User: What is the target, and where is its site?

Expert: It is the cell division protein ZapA from Nitrososphaerota, possibly just one domain. The site is largely helical, with hydrophobic F42 and I49 near acidic D43, and a short strand including Y36.

User: Here is the target: MVTQSITVNGRNYTIILSEQTTMLVTRLRRLYNASYGDVESFDEISGAISSTINELRKHSINPEPREDDLDGVIQALLKLFEKKDANKS

And the starting nanobody, numbered sequentially: EVQLVESGGGLVQAGGSLRLSCAASGFTSSMQPTYWYRQAPGKEREWVAAIAYFGLTGYADSVKGRFTISRDNSKNTVYLQMNSLKPEDTAVYYCNVRPVTSDDRGGDYWGQGTQVTVSS

Predicted complex (target, then binder):
Amino acid sequence: MVTQSITVNGRNYTIILSEQTTMLVTRLRRLYNASYGDVESFDEISGAISSTINELRKHSINPEPREDDLDGVIQALLKLFEKKDANKS
Amino acid sequence: EVQLVESGGGLVQAGGSLRLSCAASGFTSSMQPTYWYRQAPGKEREWVAAIAYFGLTGYADSVKGRFTISRDNSKNTVYLQMNSLKPEDTAVYYCNVRPVTSDDRGGDYWGQGTQVTVSS
């Protein structure tokens, strides 16, 4: 099993680099980029983001992130999966 | 005891700016999803902007590009930066918190509102 360590607010987290993690991060990126102009669409996307992050907490990040680290851990995950595209100028 | 207090409203000329604040207290968990609504005289209350967990923001089409919602978790405060104000933005602005755990009795919390008046 392939893993990667990250540090957020001075705490270490282990990311499990599985196909499931890749799928969840890809879904999360799409949800953050979704377009909407009404509150019902906002609520739907917000719920889907919360659900996706719950899956990541359960299956992809060890230990379970503290609440105040969660945003930082998610940002680090998104960055971790951008490597190929970001490296091409 | 949950409380939401809006501030920062006032009178401003068209093209001007205001920053509204929604200070939250009494919540037992971290910052909840927070919404801004507004209501002009004789009109229905309408959604303006929202900020959710994990930094997701959303805006009504009428304010996109002019308004920016943000959060300062250290102060439990959500801000609405309103730029390029138009007379059509004149309204009472309300903040609203909807807890993520559903509650059929007390799920919605509202502030008292703050008046924004944009003169031409």
């Amino acid at each position: 099993m392939v893993t990667q360590s990250i540090t957020v607010n001075g705490r270490n987290y282990t990311i499990i680099l599985s196909e499931q993690t890749t799928m969840l991060v890809t879904r999360l990126r799409r949800l953050y980029n979704a377009s909407y102009g009404d509150v019902e669409s906002f609520d739907e996307i917000s719920g889907a983001i919360s659900s996706t992050i719950n899956e990541l907490r359960k299956h992809s990040i060890n230990p379970e992130p503290r609440e105040d680290d969660l945003d930082g851990v998610i940002q680090a995950l998104l960055k971790l999966f951008e490597k190929k595209d970001a490296n091409k100028s | 005891e949950v409380q939401l207090v809006e501030s920062g409203g006032g009178l401003v000329q068209a093209g001007g700016s205001l920053r509204l604040s929604c200070a939250a207290s009494g919540f037992t968990s971290s910052m909840q999803p927070t919404y801004w609504y507004r209501q002009a005289p004789g009109k229905e209350r309408e959604w303006v902007a929202a900020i959710a967990y994990f930094g997701l923001t959303g805006y009504a089409d009428s304010v996109k590009g002019r308004f920016t919602i943000s959060r300062d978790n250290s102060k439990n405060t959500v801000y609405l930066q309103m730029n390029s104000l138009k007379p059509e933005d004149t309204a009472v602005y309300y903040c609203n918190v909807r807890p993520v755990t559903s509650d059929d009795r007390g799920g919605d919390y509202w502030g008292q509102g703050t008046q924004v008046t944009v003169s031409s």

What holds them together?

Expert: Binder Y35, W47, A50, A52 and L56 surround target F42, and binder R98 forms a salt bridge with target D43. All structures and binding effects here are predicted, not measured.

User: The first trial introduces P33→F and L56→G. What happens to binding?

Expert: Predicted binding increases, making this the baseline. In CDR1, P33 had no steady contact, whereas F33 packs against target F42, S46 and I49. CDR2's L56 gives up those same residues, so the ring plausibly takes over its hydrophobic role. The pose shifts, bringing binder M31 onto target L70 and D71. Neither mutation earns the credit alone.

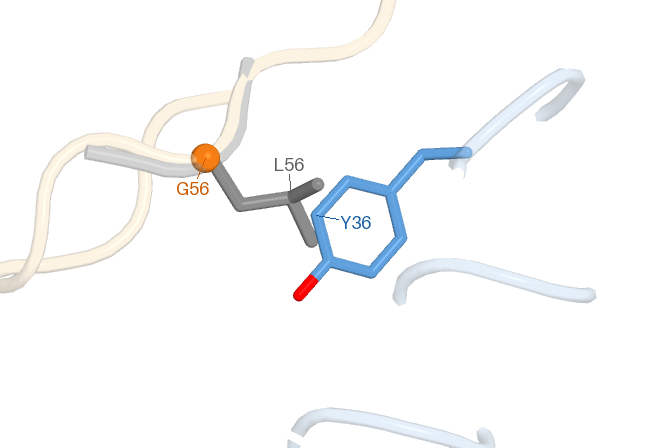
L56→G near target Y36, with the old binder laid onto the new pose; old side chains are gray, new ones orange and target residues blue. Here and below, any dashes link polar atoms that lie close in one sampled model; a bond that most other predictions lack is treated as absent in the text.

User: Tell me if F33→L with R98→D compromises binding.

Expert: Yes, predicted binding is severely compromised. No reliable pose emerges. Leucine offers less surface than the ring, and aspartate in place of CDR3's R98 would probably repel target D43.

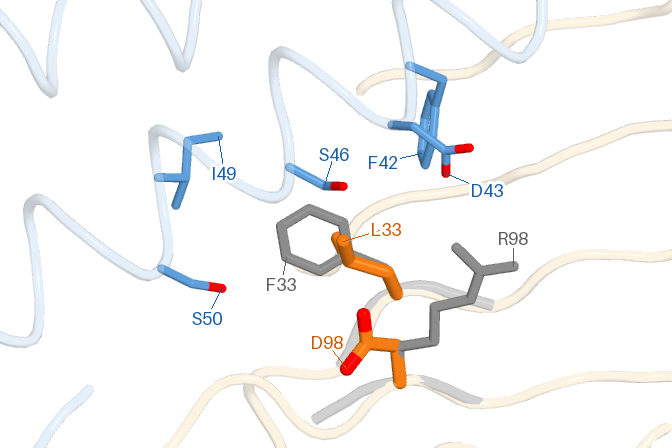
F33→L and R98→D overlaid on the earlier pose, near target F42, D43 and I49.

User: Can V100→L with D103→S out-bind the baseline?

Expert: Yes, it is predicted to, and it becomes the baseline. In CDR3, L100 packs on target S50 and I53 as valine did, perhaps more fully. D103 had no steady contact, and S103 only grazes target E67, but removing a negative charge there may ease repulsion. Binder S30 gains a hydrogen bond to target D71, and binder M31 reaches target I74.

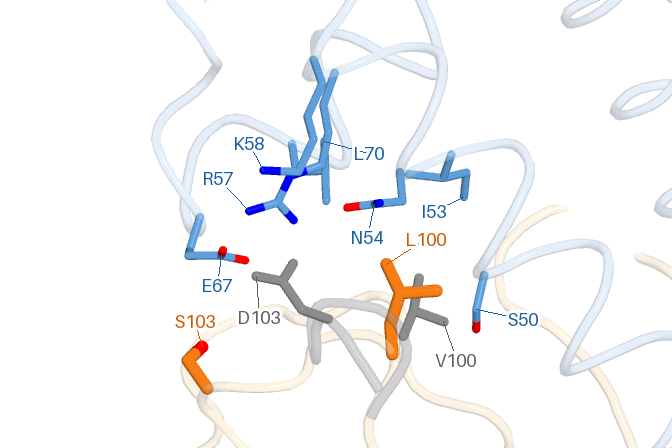
V100→L and D103→S near target S50, I53 and E67.

User: Could you check whether G56→D with T101→R gives the target a stronger partner?

Expert: No, a much weaker one is predicted, so the baseline stays. In the baseline, G56 makes a backbone hydrogen bond with target Y32. Aspartate instead bonds to target S46 and presses on Y32 and I49, probably an awkward place for a charge. Binder R101 loses threonine's contact with target E67, despite their opposite charges.

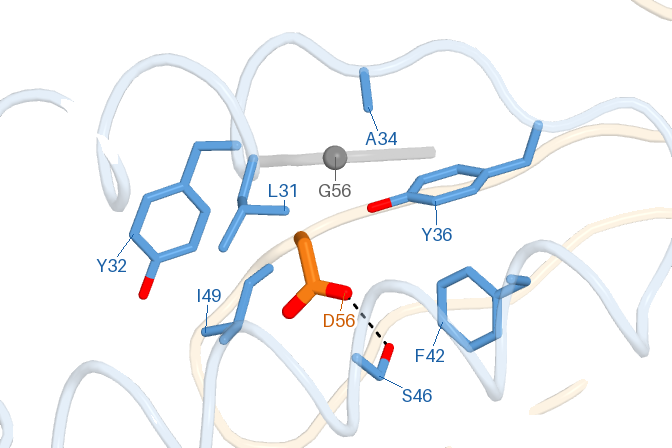
G56→D near target Y32, S46 and I49.

User: If we swap in A52→F and Y59→F, does the binder hold on differently?

Expert: Yes, its predicted hold is far weaker. In CDR2, position 52 trades target Y32 for I49, while F59 keeps its backbone bond to target Y36. Crowding by the new ring at 52 is possible, but the contacts explain little.

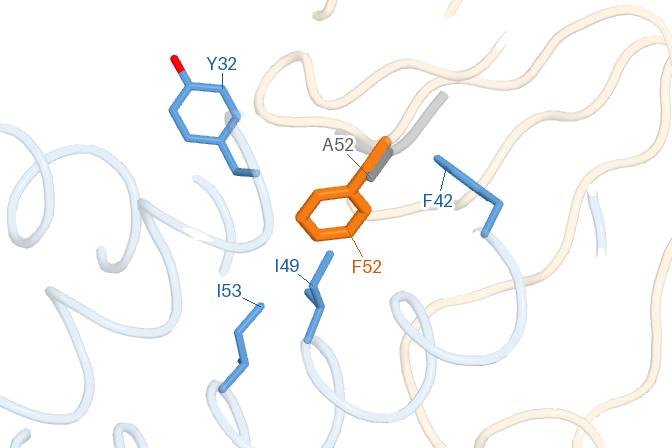
A52→F near target Y32 and I49.

User: Is Y53→F with Y59→D an upgrade or a downgrade?

Expert: A large predicted downgrade. Without its hydroxyl, binder residue 53 loses the hydrogen bond to target D71 and packs on Y32. Binder D59 loses the backbone bond to target Y36. Either loss could matter.

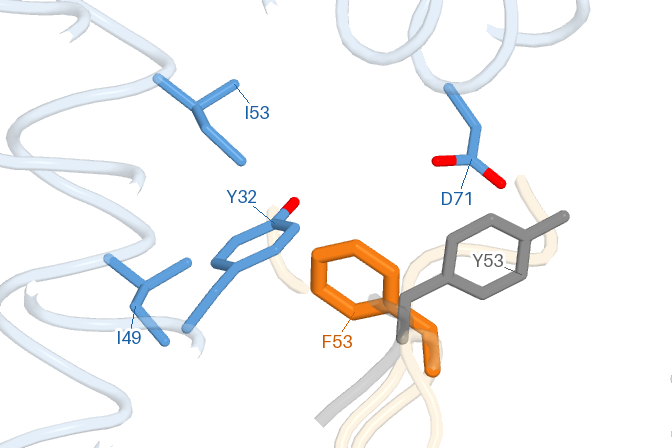
Y53→F near target Y32 and D71.

User: Next come F33→D and L100→V. What happens to binding?

Expert: Computed binding drops sharply. Binder D33 hydrogen-bonds to target S46 but abandons the packing on F42 and I49, and binder V100 loses target I53. An earlier baseline tolerated that valine, so I suspect the charge beside a hydrophobic patch.

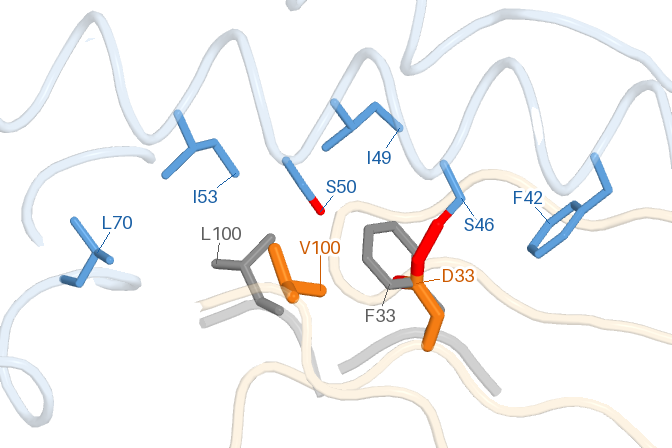
F33→D and L100→V near target F42, S46, I49 and I53.

User: Tell me whether F33→H with L100→I compromises binding.

Expert: Yes, heavily, in the predictions. Binder H33 keeps target S46 and I49 and bonds to the S46 backbone, but loses F42. Binder I100 keeps only target S50. A smaller, polar ring and a side chain that branches earlier may both fill this surface less well.

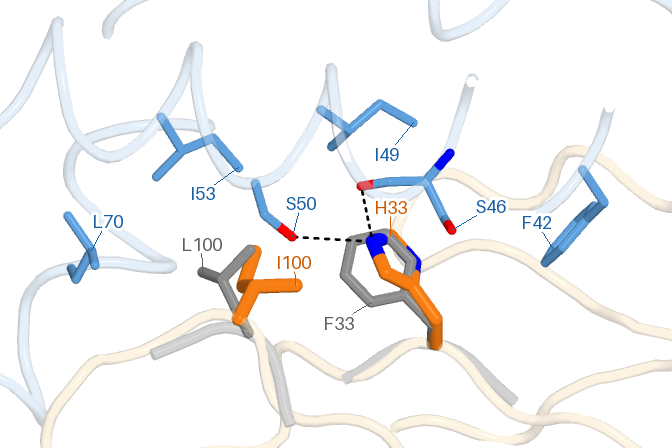
F33→H and L100→I near target F42, S46, S50 and I53.

User: Can F33→R with R98→L out-bind the baseline?

Expert: No, it is expected to fall far short, with no credible pose. Arginine would put a charge against target F42 and I49, and leucine cannot form the salt bridge to target D43.

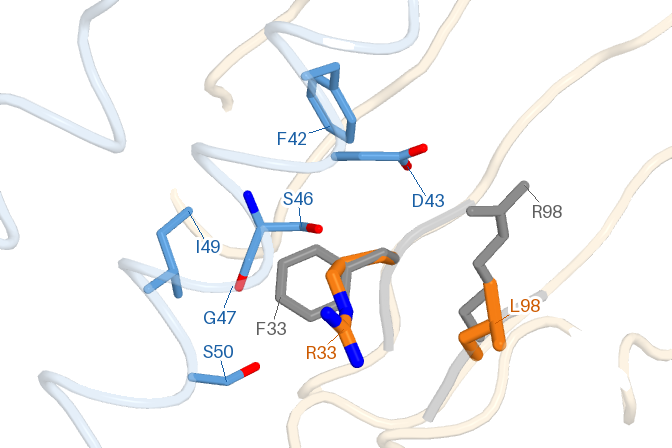
F33→R and R98→L overlaid on the earlier pose, near target F42, D43 and I49.

User: Does M31→P with T101→G give the target a stronger partner?

Expert: No, a far weaker one is predicted, and its placement is uncertain. The mutations remove the side chains resting on target L70, D71 and I74, and on E67, respectively. Proline could also distort CDR1, and glycine loosen CDR3.

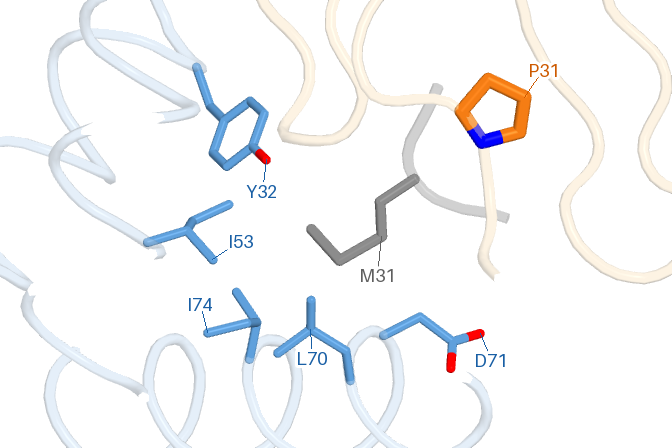
M31→P overlaid on the earlier pose, near target L70, D71 and I74.

User: With G56→W and S103→G swapped in, does the hold change?

Expert: Yes, the modelled hold weakens greatly. Binder W56 spreads over target Y32, N33, A34, Y36 and F42 and bonds to the A34 backbone. Yet glycine's bond to target Y32 disappears, as does binder T57's to A34, suggesting that bulk disrupts the backbone pairing. Binder G103 loses only a faint touch on target E67.

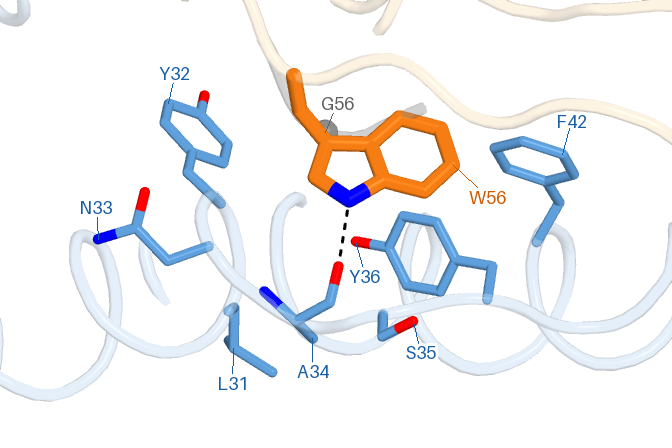
G56→W near target Y32, A34, Y36 and F42.

User: Is Y35→A with R98→P an upgrade or a downgrade?

Expert: A steep downgrade, as computed. Binder Y35 packed on target V39, F42 and D43, and both original residues bonded to D43. Their replacements merely brush F42. The pose shifts and binder M31 loses its packing, consistent with the loss of an anchor.

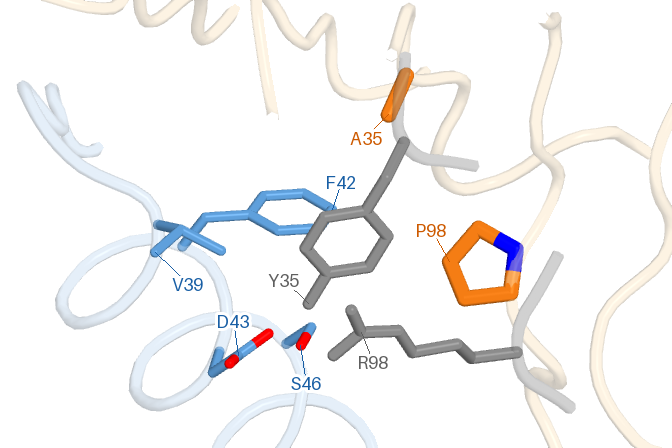
Y35→A and R98→P near target V39, F42 and D43.

User: Suppose I introduce A50→R and I51→F. What happens to binding?

Expert: Predicted binding falls steeply, and no pose is dependable. In CDR2, A50 sat against target F42, probably leaving little room for a long, charged side chain. Binder I51 hardly contacted F42, so a ring there might instead disturb the nanobody itself.

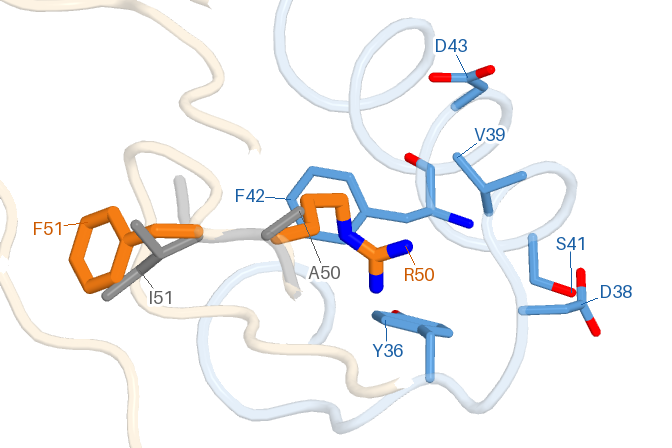
A50→R and I51→F overlaid on the earlier pose, near target Y36 and F42.

User: Tell me if G58→N with S103→T compromises binding.

Expert: Yes, predicted binding suffers greatly, with no trustworthy pose. Binder G58 only skimmed target Y36 and F42, and S103 target E67, so the contacts leave this unexplained. Asparagine might crowd the neighbouring backbone pairing.

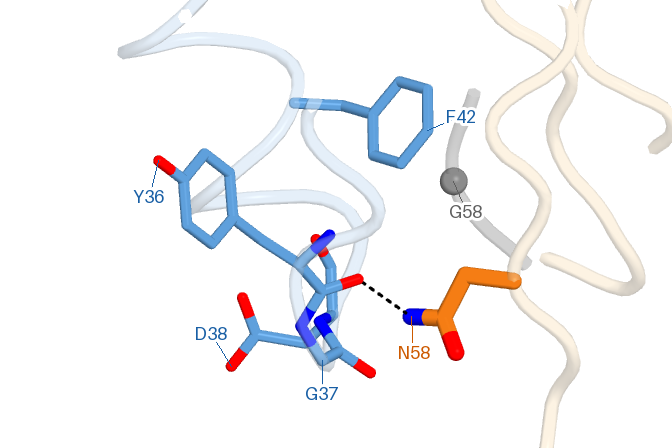
G58→N near target Y36 and F42.

User: Can T28→N with M31→F out-bind the baseline?

Expert: No, it falls well short in the predictions, without a convincing pose. In CDR1, T28 rested on target E67, and M31 on L70, D71 and I74. A rigid ring may not fit where flexible methionine does, though asparagine could also contribute.

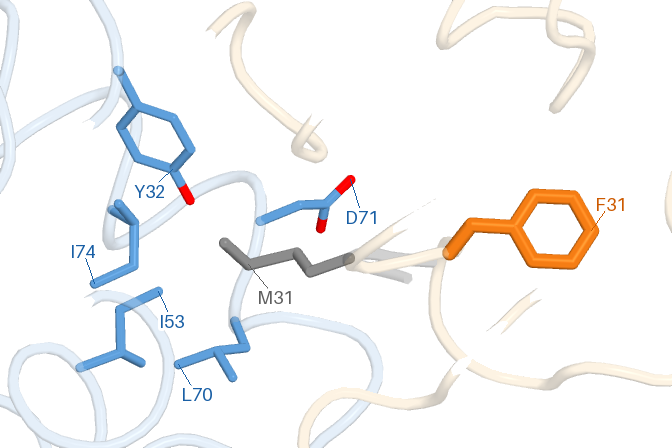
M31→F overlaid on the earlier pose, near target L70, D71 and I74.

User: Would A50→P with T57→S give the target a stronger partner?

Expert: No, a much weaker one is expected. Binder P50 keeps target F42 and adds Y36, but S57 loses threonine's backbone bonds to target A34 and Y36. Binder M31 also loses its packing. Both replacements favor strands less, which may unsettle CDR2.

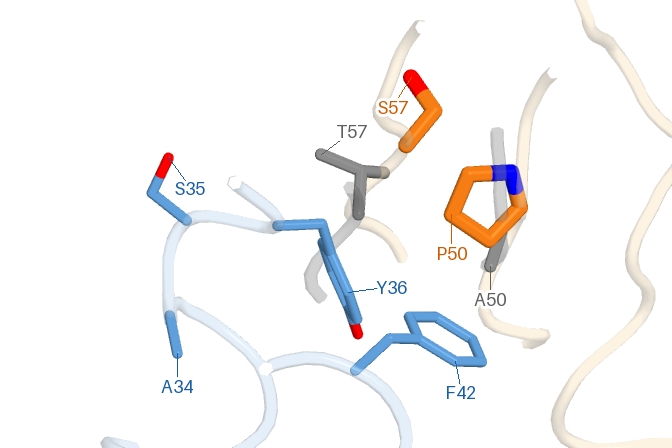
T57→S and A50→P near target A34, Y36 and F42.

User: Which design is best overall?

Expert: The third trial's, carrying P33→F, L56→G, V100→L and D103→S. Its predicted binding is far better than the start's, with moderate confidence in the interface.

Its sequence is: EVQLVESGGGLVQAGGSLRLSCAASGFTSSMQFTYWYRQAPGKEREWVAAIAYFGGTGYADSVKGRFTISRDNSKNTVYLQMNSLKPEDTAVYYCNVRPLTSSDRGGDYWGQGTQVTVSS

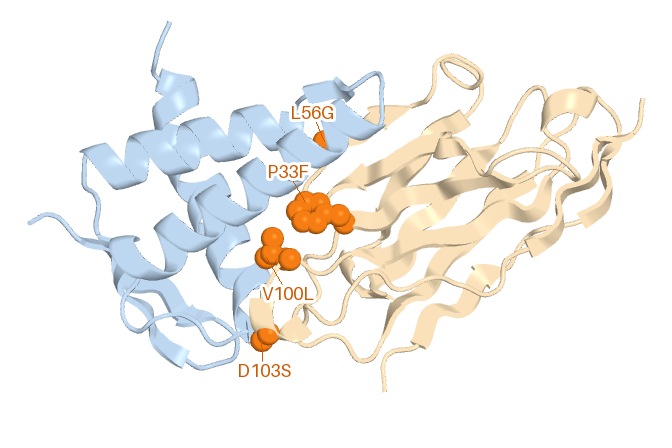
The final complex, with the target pale blue, the binder pale orange and side chains differing from the start as orange spheres.

User: What does this target want from a binder?

Expert: Mutations came in pairs, so single preferences are inferences. The predictions favor hydrophobic packing from binder F33 on target F42 and I49, L100 on target I53, and M31 on target L70 and I74. They favor polar partners for the target's acids: binder Y35 and R98 for D43, and binder S30 and Y53 for D71. In CDR2, they favor small residues at 50, 52, 56 and 58, with G56, T57 and Y59 bonding to the target backbone between Y32 and Y36.

They disfavor charged or smaller replacements for binder F33, bulk along that backbone pairing, proline at binder positions 31, 50 or 98, and giving up the bonds to target D43.